Target, a DNA-binding Lrp family transcriptional regulator from Phyllobacterium (possibly one domain of it): MKPVFLQLQCAPGKTYEVAKTLFEREIVSELYSTSGEFDLLAKIYIPEDQDIGKFININVLDIAGIARSLTTLTFTAF

Starting binder, a 115-residue nanobody (VHH): QVQLQESGGGLVQAGGSLRLSCAASGSVFSRGIMTWYRQAPGKQREWVATMYANGSTYYASSVEGRFTLSRDNAKNTVYLQMNSLKPEDTAVYYCNLLLFSDEYWGQGTQVTVSS

This is the structural model for those sequences.
């Protein structure tokens, strides 16, 4: 499986709650707080042949407190 | 040190069933992402099925409805129940564990489905 990286912008004061909920769902492999426009960076392995958008919607984007997301696909690990 | 050991492979006639096992030592499957892959001679490795730490499961379209993942946390073992086997299921089956950023592989178990 190859990772997908997801950046989340959280509503003001909601980053901790979003991070806790996401961690407890046990679907991310790594989760970091970040500086800049986004508040969280998640590394997610998505099953092959699955619709990436649907997987992310079902497992991540229903969490209250997420304002915006950016998904980055990967092709080659060096 | 994490080590994975597959078992349960063998020779079976088409339409038959096998159950593969993947036992882990040095870590707990329930904390990582477990995946079965298969590789037939001269072909690229193919994704078969994945189980997440929360127990959710996903299957390749070629095996959905015929293969089922399960786990026994007490034995630190994941199972792949393979029903209605076809000759095209013939391959070496590999167990894979993703734990944080680390990836671990078993040595594989041969499954041969005769027509």
């Amino acid at each position: 499986m190859k990772p997908v990286f997801l950046q989340l912008q959280c509503a003001p004061g909601k980053t901790y709650e979003v991070a806790k909920t996401l961690f407890e769902r046990e679907i991310v492999s790594e989760l970091y707080s970040t500086s800049g426009e986004f508040d969280l960076l998640a590394k997610i392995y998505i099953p092959e042949d699955q619709d990436i958008g649907k997987f992310i919607n079902i497992n991540v984007l229903d969490i209250a407190g997420i304002a915006r997301s950016l998904t980055t696909l990967t092709f080659t690990a060096f | 040190q994490v080590q994975l050991q597959e078992s349960g492979g063998g020779l079976v006639q088409a339409g038959g069933s096998l159950r593969l096992s993947c036992a882990a030592s040095g870590s707990v499957f329930s904390r990582g992402i477990m995946t079965w892959y298969r590789q037939a001679p001269g072909k690229q490795r193919e994704w078969v099925a994945t189980m997440y730490a929360n127990g959710s499961t996903y299957y390749a379209s070629s095996v959905e409805g015929r293969f089922t993942l399960s786990r026994d946390n007490a034995k630190n073992t994941v199972y792949l129940q393979m029903n209605s086997l076809k000759p095209e299921d013939t391959a070496v089956y590999y167990c894979n564990l993703l734990l944080f950023s680390d990836e671990y592989w078993g040595q594989g178990t041969q499954v041969t489905v005769s027509s």

Residues are numbered sequentially along each chain, without an antibody numbering scheme. The site on the target took in helix residues R25, F55 and N59, strand residues S29 and E30, and loop residues M1, E26, I27 and Y45 through Q50. All structures and binding changes described here were computed from predicted interfaces, and none was measured.

In the starting complex, the binder's CDR2 supplied Y52, which lay against target I27, Y45, P47 and F55, and Y58, which met target P47, Q50 and F55. Binder A53 touched target E26, and binder N54 hydrogen-bonded to the backbone of target R25. The binder's I33 (CDR1) and L98 (CDR3) contacted target Y45, while its T50 (CDR2) and Y37 (framework) engaged target M1. Framework W47 covered target P47 to D49. Each mutant was built on the parent, the best design up to that point, and substitutions always refer to the binder.

A53Y, compared with the parent, was predicted to reduce affinity for the target. The small CDR2 alanine had rested against target E26, and with tyrosine there the complex could not be modelled reliably. The large ring may have been hard to accommodate so close to the target's loop.

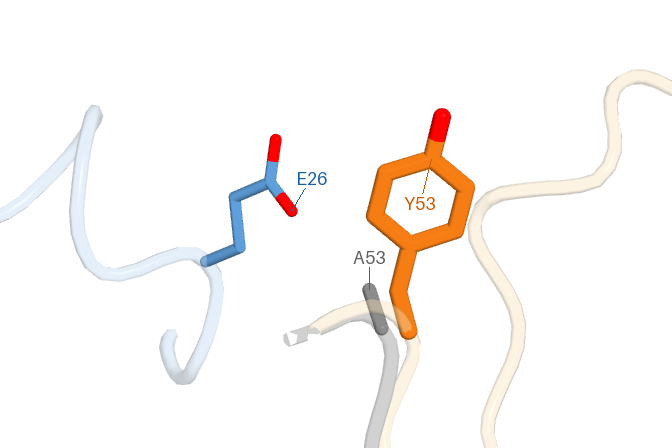
A53Y beside target E26, with the old side chain gray, the new one orange and target residues blue. Each close-up shows one of several predicted models, with close polar atoms joined by dashes; the text goes by what most predictions agree on, which may be fewer bonds.

Per the model, binding after Y52R moved sharply downward relative to the parent. The tyrosine had joined contact with a largely hydrophobic patch to a hydrogen bond with the backbone of target Y45. No dependable pose emerged for arginine, whose flexible, charged side chain was probably a poor substitute for a ring on that surface.

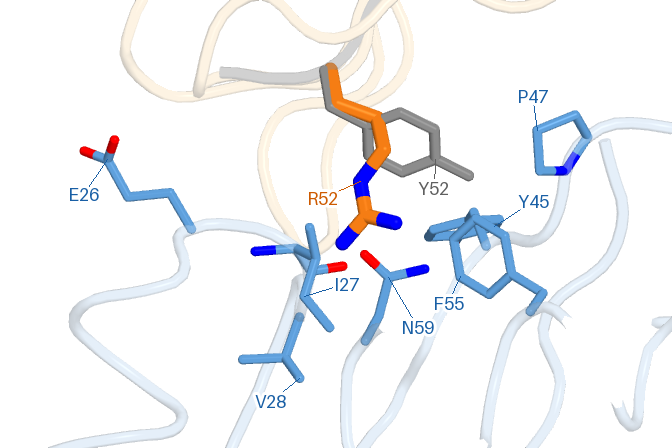
Y52R laid onto the parent's pose, with target I27, Y45, P47 and F55.

In the predictions, S30R appeared to boost binding. The CDR1 serine had no lasting contact with the target, whereas arginine formed a salt bridge with target E26. A long, positive side chain could evidently reach an acidic group that serine could not, which likely explains the gain. This mutant became the parent.

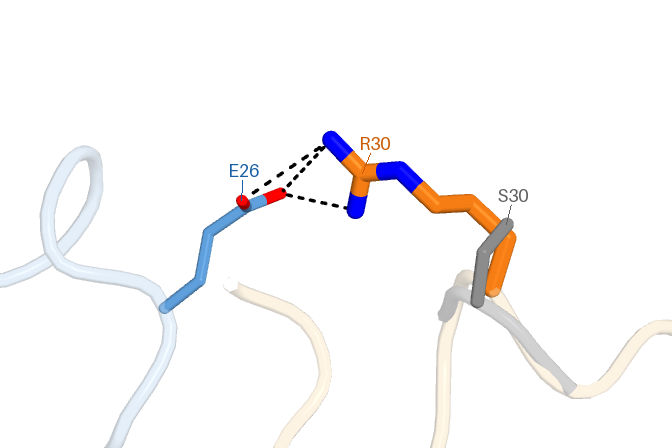
S30R with target E26.

Against the target, the L99F mutant was computed to perform on par with the parent. Neither leucine nor phenylalanine at this CDR3 position engaged the target consistently, which fits the neutral result, although binder A53 settled closer to target E26. The substitution was not kept.

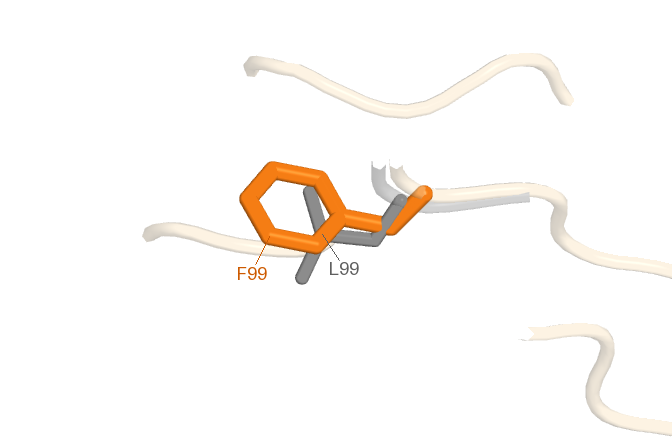
L99F, with no target residue near enough to be drawn.

The binder was next changed by N54L, and what followed for predicted binding was severe impairment. Leucine has no polar side-chain group, and the hydrogen bond to the backbone of target R25 disappeared. Instead, L54 leaned on target E26 and bonded to it through its own backbone, and binder Y52 and S56 also picked up E26. Meanwhile binder R30 lost its salt bridge and Y52 lost target F55. The asparagine seemed to hold CDR2 in an arrangement that these new contacts could not replace.

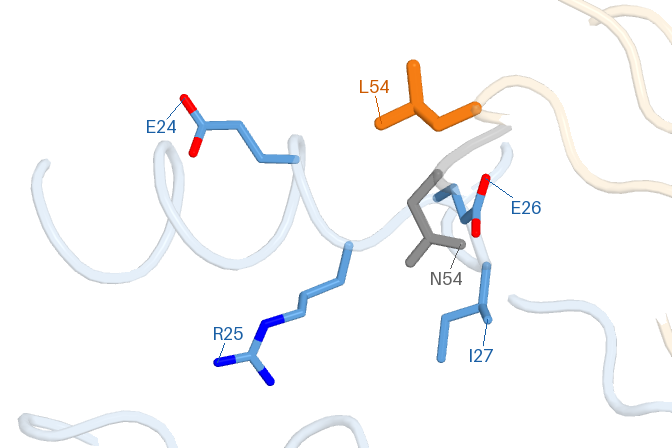
N54L with target E24, R25, E26 and I27.

R30H, Y52I, A53N and Y58V together were predicted to reduce affinity greatly compared with the parent. The model found no convincing placement for this mutant. It had given up the arginine that paired with target E26 and both tyrosines that met target P47 and F55. Short, branched side chains would cover less of that surface, but the loss could not be assigned to any one substitution.

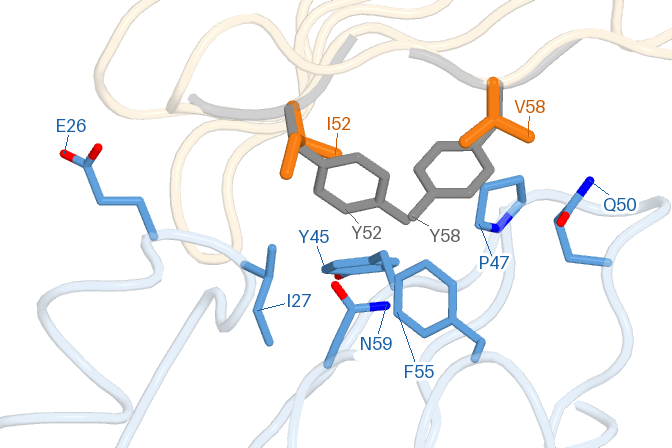
Y52I and Y58V laid onto the parent's pose, with target I27, Y45, P47, Q50 and F55.

Per the model, binding after T35Y, Y52M, Y58V and L98Y fell far below the parent's. Both CDR2 rings were again removed, while new ones were added at binder position 35, which had grazed target M1, and position 98, next to target Y45. The binding mode was left unresolved, suggesting that aromatic bulk elsewhere did not make up for the CDR2 tyrosines.

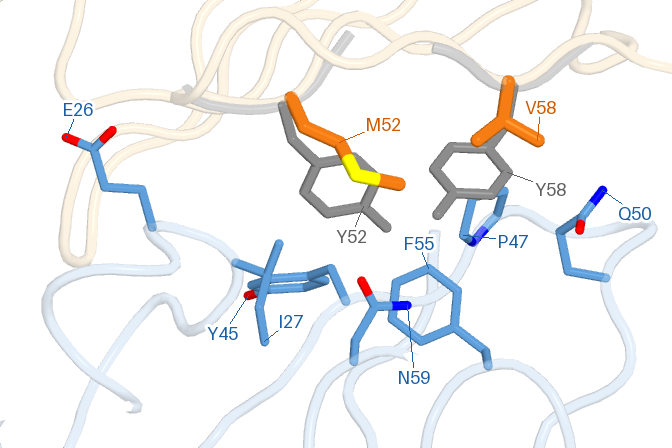
Y52M and Y58V laid onto the parent's pose, with target I27, Y45, P47, Q50 and F55.

L98Y alone appeared to compromise predicted binding. The tyrosine kept leucine's contact with target Y45 and added a hydrogen bond to the backbone of target M1, and binder A53 drew closer to target E26. These contacts did not explain the decline, and they show that an extra hydrogen bond need not improve a design. The parent kept its leucine.

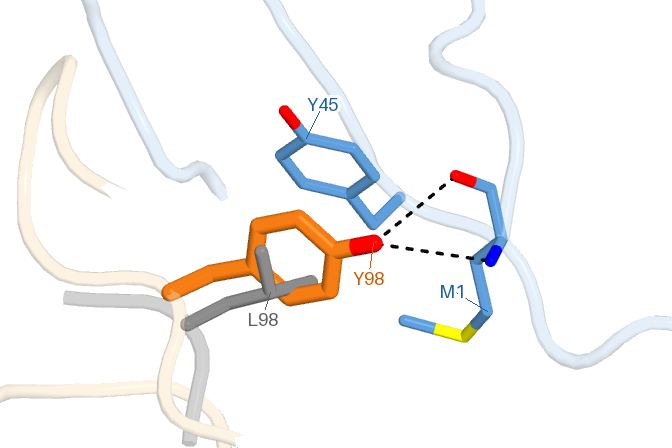
L98Y with target M1 and Y45.

The mutant carrying R30N, A53Y, N54I and Y58L was computed to perform far worse than the parent, and its position on the target was uncertain. It lacked the charge for the salt bridge to target E26, the amide that bonded to target R25 and the ring against target P47, Q50 and F55. It also included A53Y, already unfavorable alone, so there were several plausible causes.

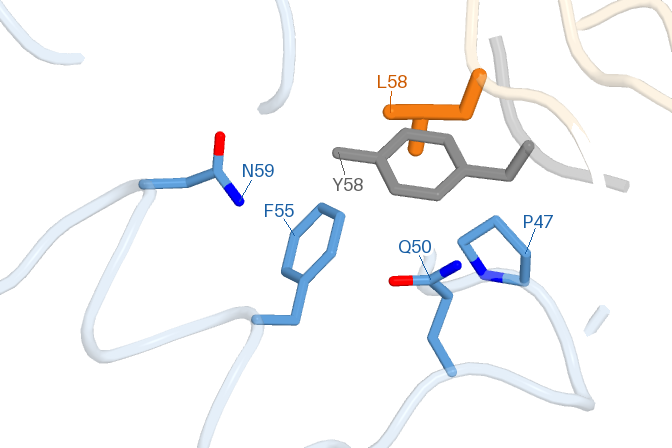
Y58L with target P47, Q50, F55 and N59.

The binder was changed by Y52D, and the predicted consequence was a steep loss of binding. No trustworthy complex was obtained. Aspartate is too short to cover target I27, P47 and F55 as tyrosine had, and it would bring a charge to a nonpolar patch. With both charges now unfavorable here, the shared problem was probably the loss of the large, neutral ring and its hydrogen bond.

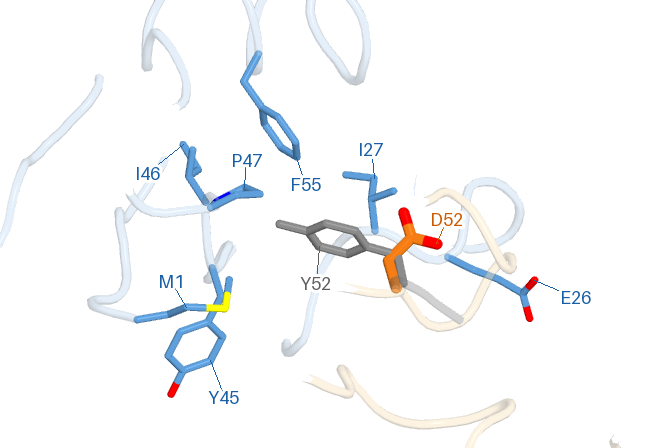
Y52D laid onto the parent's pose, with target I27, Y45, P47 and F55.

R30L, Y52F, N54K and L98G, compared with the parent, were predicted to weaken affinity drastically. Phenylalanine preserved the ring at binder position 52 but lacked the hydroxyl. The other substitutions removed the side chains that engaged target E26, R25 and Y45, and the mutant could not be placed with any certainty. With so much changed, the result did not establish whether the hydroxyl itself mattered.

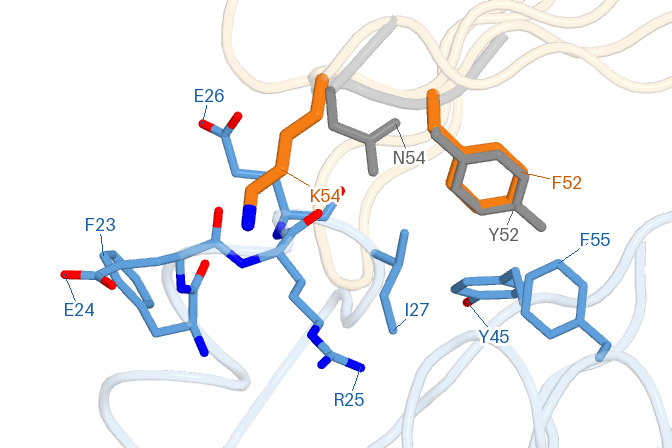
Y52F and N54K laid onto the parent's pose, with target R25, E26, I27, Y45 and F55.

Modelled binding after Y52R, Y58F, F100S and S101A moved a long way downward, and no clear pose remained. In the parent's CDR3, F100 had brushed target S29, and S101 had hydrogen-bonded to target E30 and K43, which alanine's side chain cannot do. Y52R had been very damaging alone and could account for the result, so little was learned about the other substitutions, including the conservative Y58F.

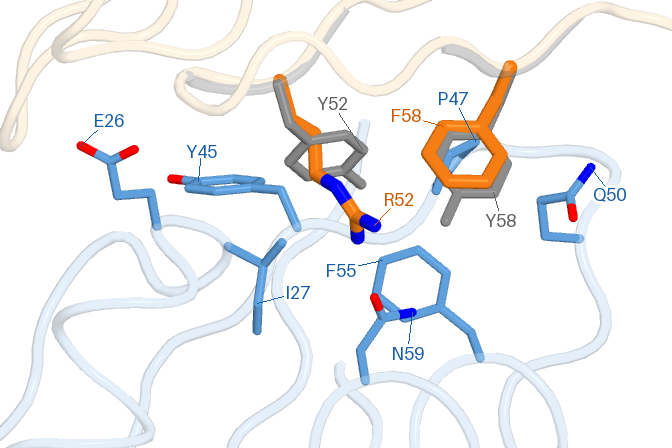
Y52R and Y58F laid onto the parent's pose, with target I27, Y45, P47, Q50 and F55.

In the calculations, Y52V, N54L, Y58L and Y59H together appeared to compromise binding badly. The model did not settle on an interface. Binder Y59 had only skimmed target Q50, so the likelier causes were N54L, already harmful alone, and the exchange of both rings over target P47 and F55 for smaller aliphatic groups.

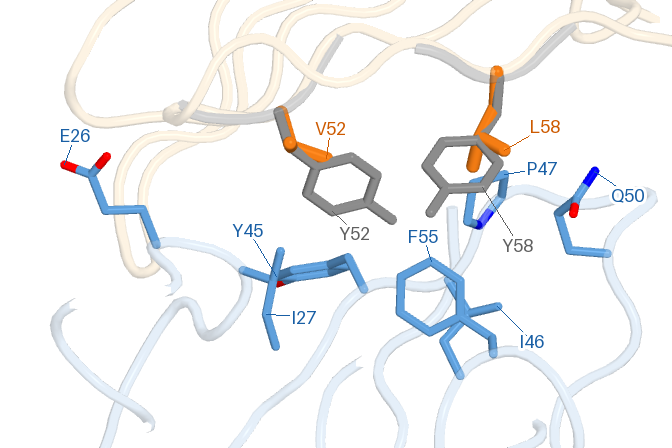
Y52V and Y58L laid onto the parent's pose, with target I27, Y45, P47, Q50 and F55.

Against the target, the mutant with T50S, A53P, S56Q and F100L was predicted to perform better than the parent. Binder S56 had made no persistent contact, but the longer glutamine reached target N59 and hydrogen-bonded to it. Serine at position 50 loosened the contact with target M1, while P53 and L100 kept their predecessors' light touch on target E26 and S29, respectively. The new bond may have helped, as may stiffening of CDR2 by proline, but neither was tested separately. All four substitutions passed into the new parent.

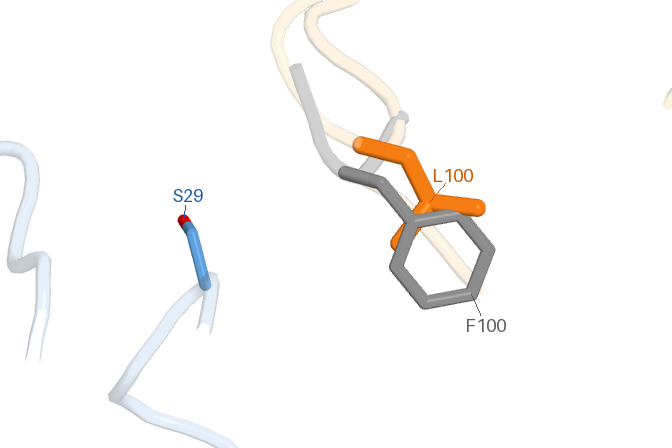
F100L with target S29.

The binder was then changed by Q56G, Y58L, Y59L and L98Y, and a large drop in predicted binding followed. In this parent, both Q56 and Y58 hydrogen-bonded to target N59, and the replacements had no side-chain groups to do so. The mutant also lost the ring over target P47 and F55, altered a marginal contact with target D49 and Q50, and carried the unfavorable L98Y. Its pose was too uncertain to separate these effects.

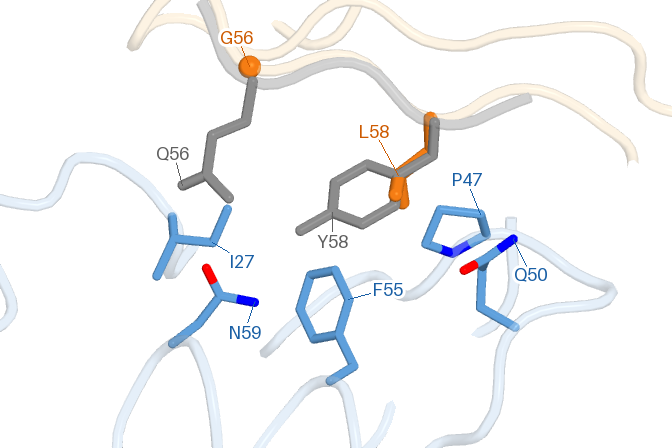
Y58L and Q56G laid onto the parent's pose, with target P47, Q50, F55 and N59.

N54L, Q56K, Y58I and L98H were predicted to reduce affinity greatly compared with the parent. The modelled interface was rearranged. Binder L54 lay against target F23 and E26 instead of bonding to R25, and binder K56 sat by target E26 and I27, away from N59. Binder I58 retained only target P47, binder Y52 lost target P47 and F55, and the R30 salt bridge broke. New contacts from binder H98 and S50 to target M1, and from binder Y37 to target E48, apparently could not offset the displacement of CDR2.

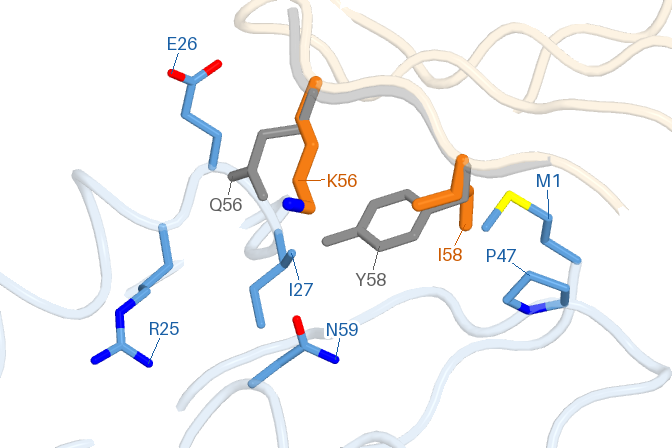
Y58I and Q56K, with the parent laid onto the new pose, beside target E26, I27, P47 and N59.

Per the model, binding after R30Y, I33V, P53E and N54H moved steeply downward, with no credible pose. The arginine paired with target E26 was gone, and a glutamate now stood near that acidic residue, where repulsion was plausible. The mutant also replaced the asparagine bonded to target R25 and shortened the side chain against target M1 and Y45. Any of these could have contributed.

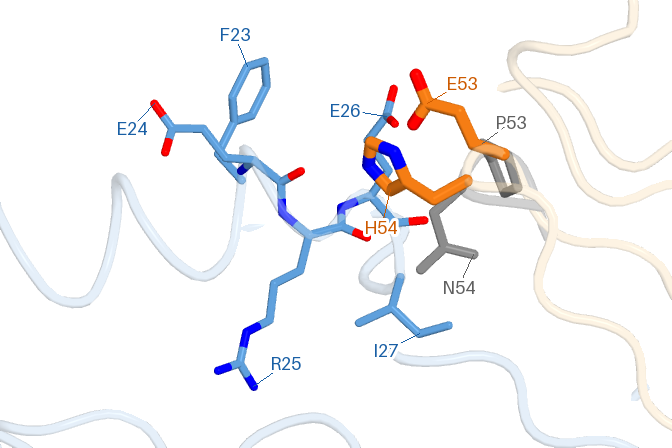
N54H and P53E laid onto the parent's pose, with target R25, E26 and I27.

I33L, S50N, L98I and L99F together appeared to boost predicted binding. Binder L33 kept contact with target M1 and Y45, I98 stayed against target Y45, and F99 remained out of steady contact. Binder N50 met target M1 more fully than serine had, and binder T35 and W47 also closed on it. Binder S101 lost its hydrogen bonds to target E30 and K43. A snugger fit around the methionine may have outweighed that loss, although no single substitution could be credited. This mutant became the parent.

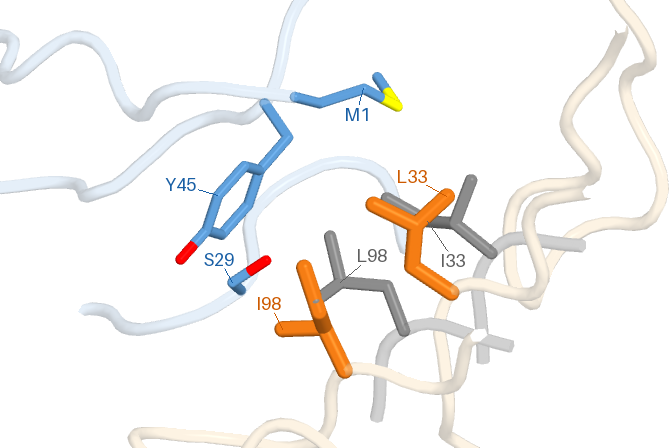
I33L and L98I with target M1, S29 and Y45.

The N54Q mutant was computed to perform far worse than the parent. Glutamine kept the amide but, being one methylene longer, rested against target E26 and did not form the hydrogen bond to the backbone of target R25. Binder T35 also lost its contact with target M1. Together with N54L, this suggested that the position needed both asparagine's polar group and its reach.

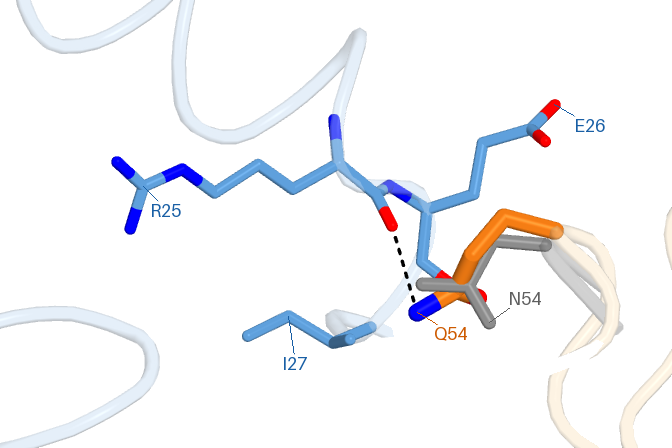
N54Q with target R25, E26 and I27.

The best design overall differed from the start by S30R, I33L, T50N, A53P, S56Q, L98I, L99F and F100L. It was predicted to bind far better than the starting nanobody, and its interface was modelled with confidence.

Final binder: QVQLQESGGGLVQAGGSLRLSCAASGSVFRRGLMTWYRQAPGKQREWVANMYPNGQTYYASSVEGRFTLSRDNAKNTVYLQMNSLKPEDTAVYYCNLIFLSDEYWGQGTQVTVSS

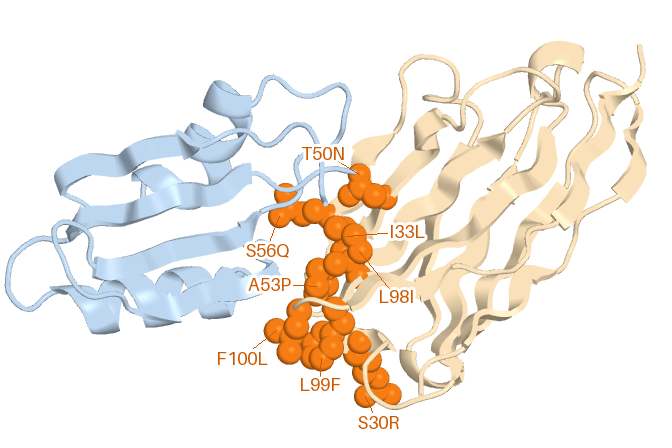
The whole final complex, with the target pale blue, the binder pale orange and side chains that differ from the start as orange spheres.

The predictions favored an interface built on CDR2. Binder Y52 supplied a ring over target I27, P47 and F55 and a hydrogen bond to the backbone of target Y45, while binder N54 supplied a short amide for the backbone of target R25. Binder Y58 covered target P47, Q50 and F55, and every mutant lacking it fared poorly, although it was never changed alone.

Around target M1 and Y45, the predictions favored a close fit from moderately sized binder residues, with aliphatic L33 and I98 alongside T35 and N50. Framework Y37 and W47 also contributed contacts but were never varied. At the edge, arginine at binder position 30 was favored near target E26, and Q56 near target N59 was part of an improving combination, though neither contact stood out in the final model. Alanine or proline suited binder position 53. The changes to avoid, by these predictions, were a charge at binder position 52, replacement of N54 even by glutamine, tyrosine at 53 or 98, and combinations that stripped the CDR2 rings.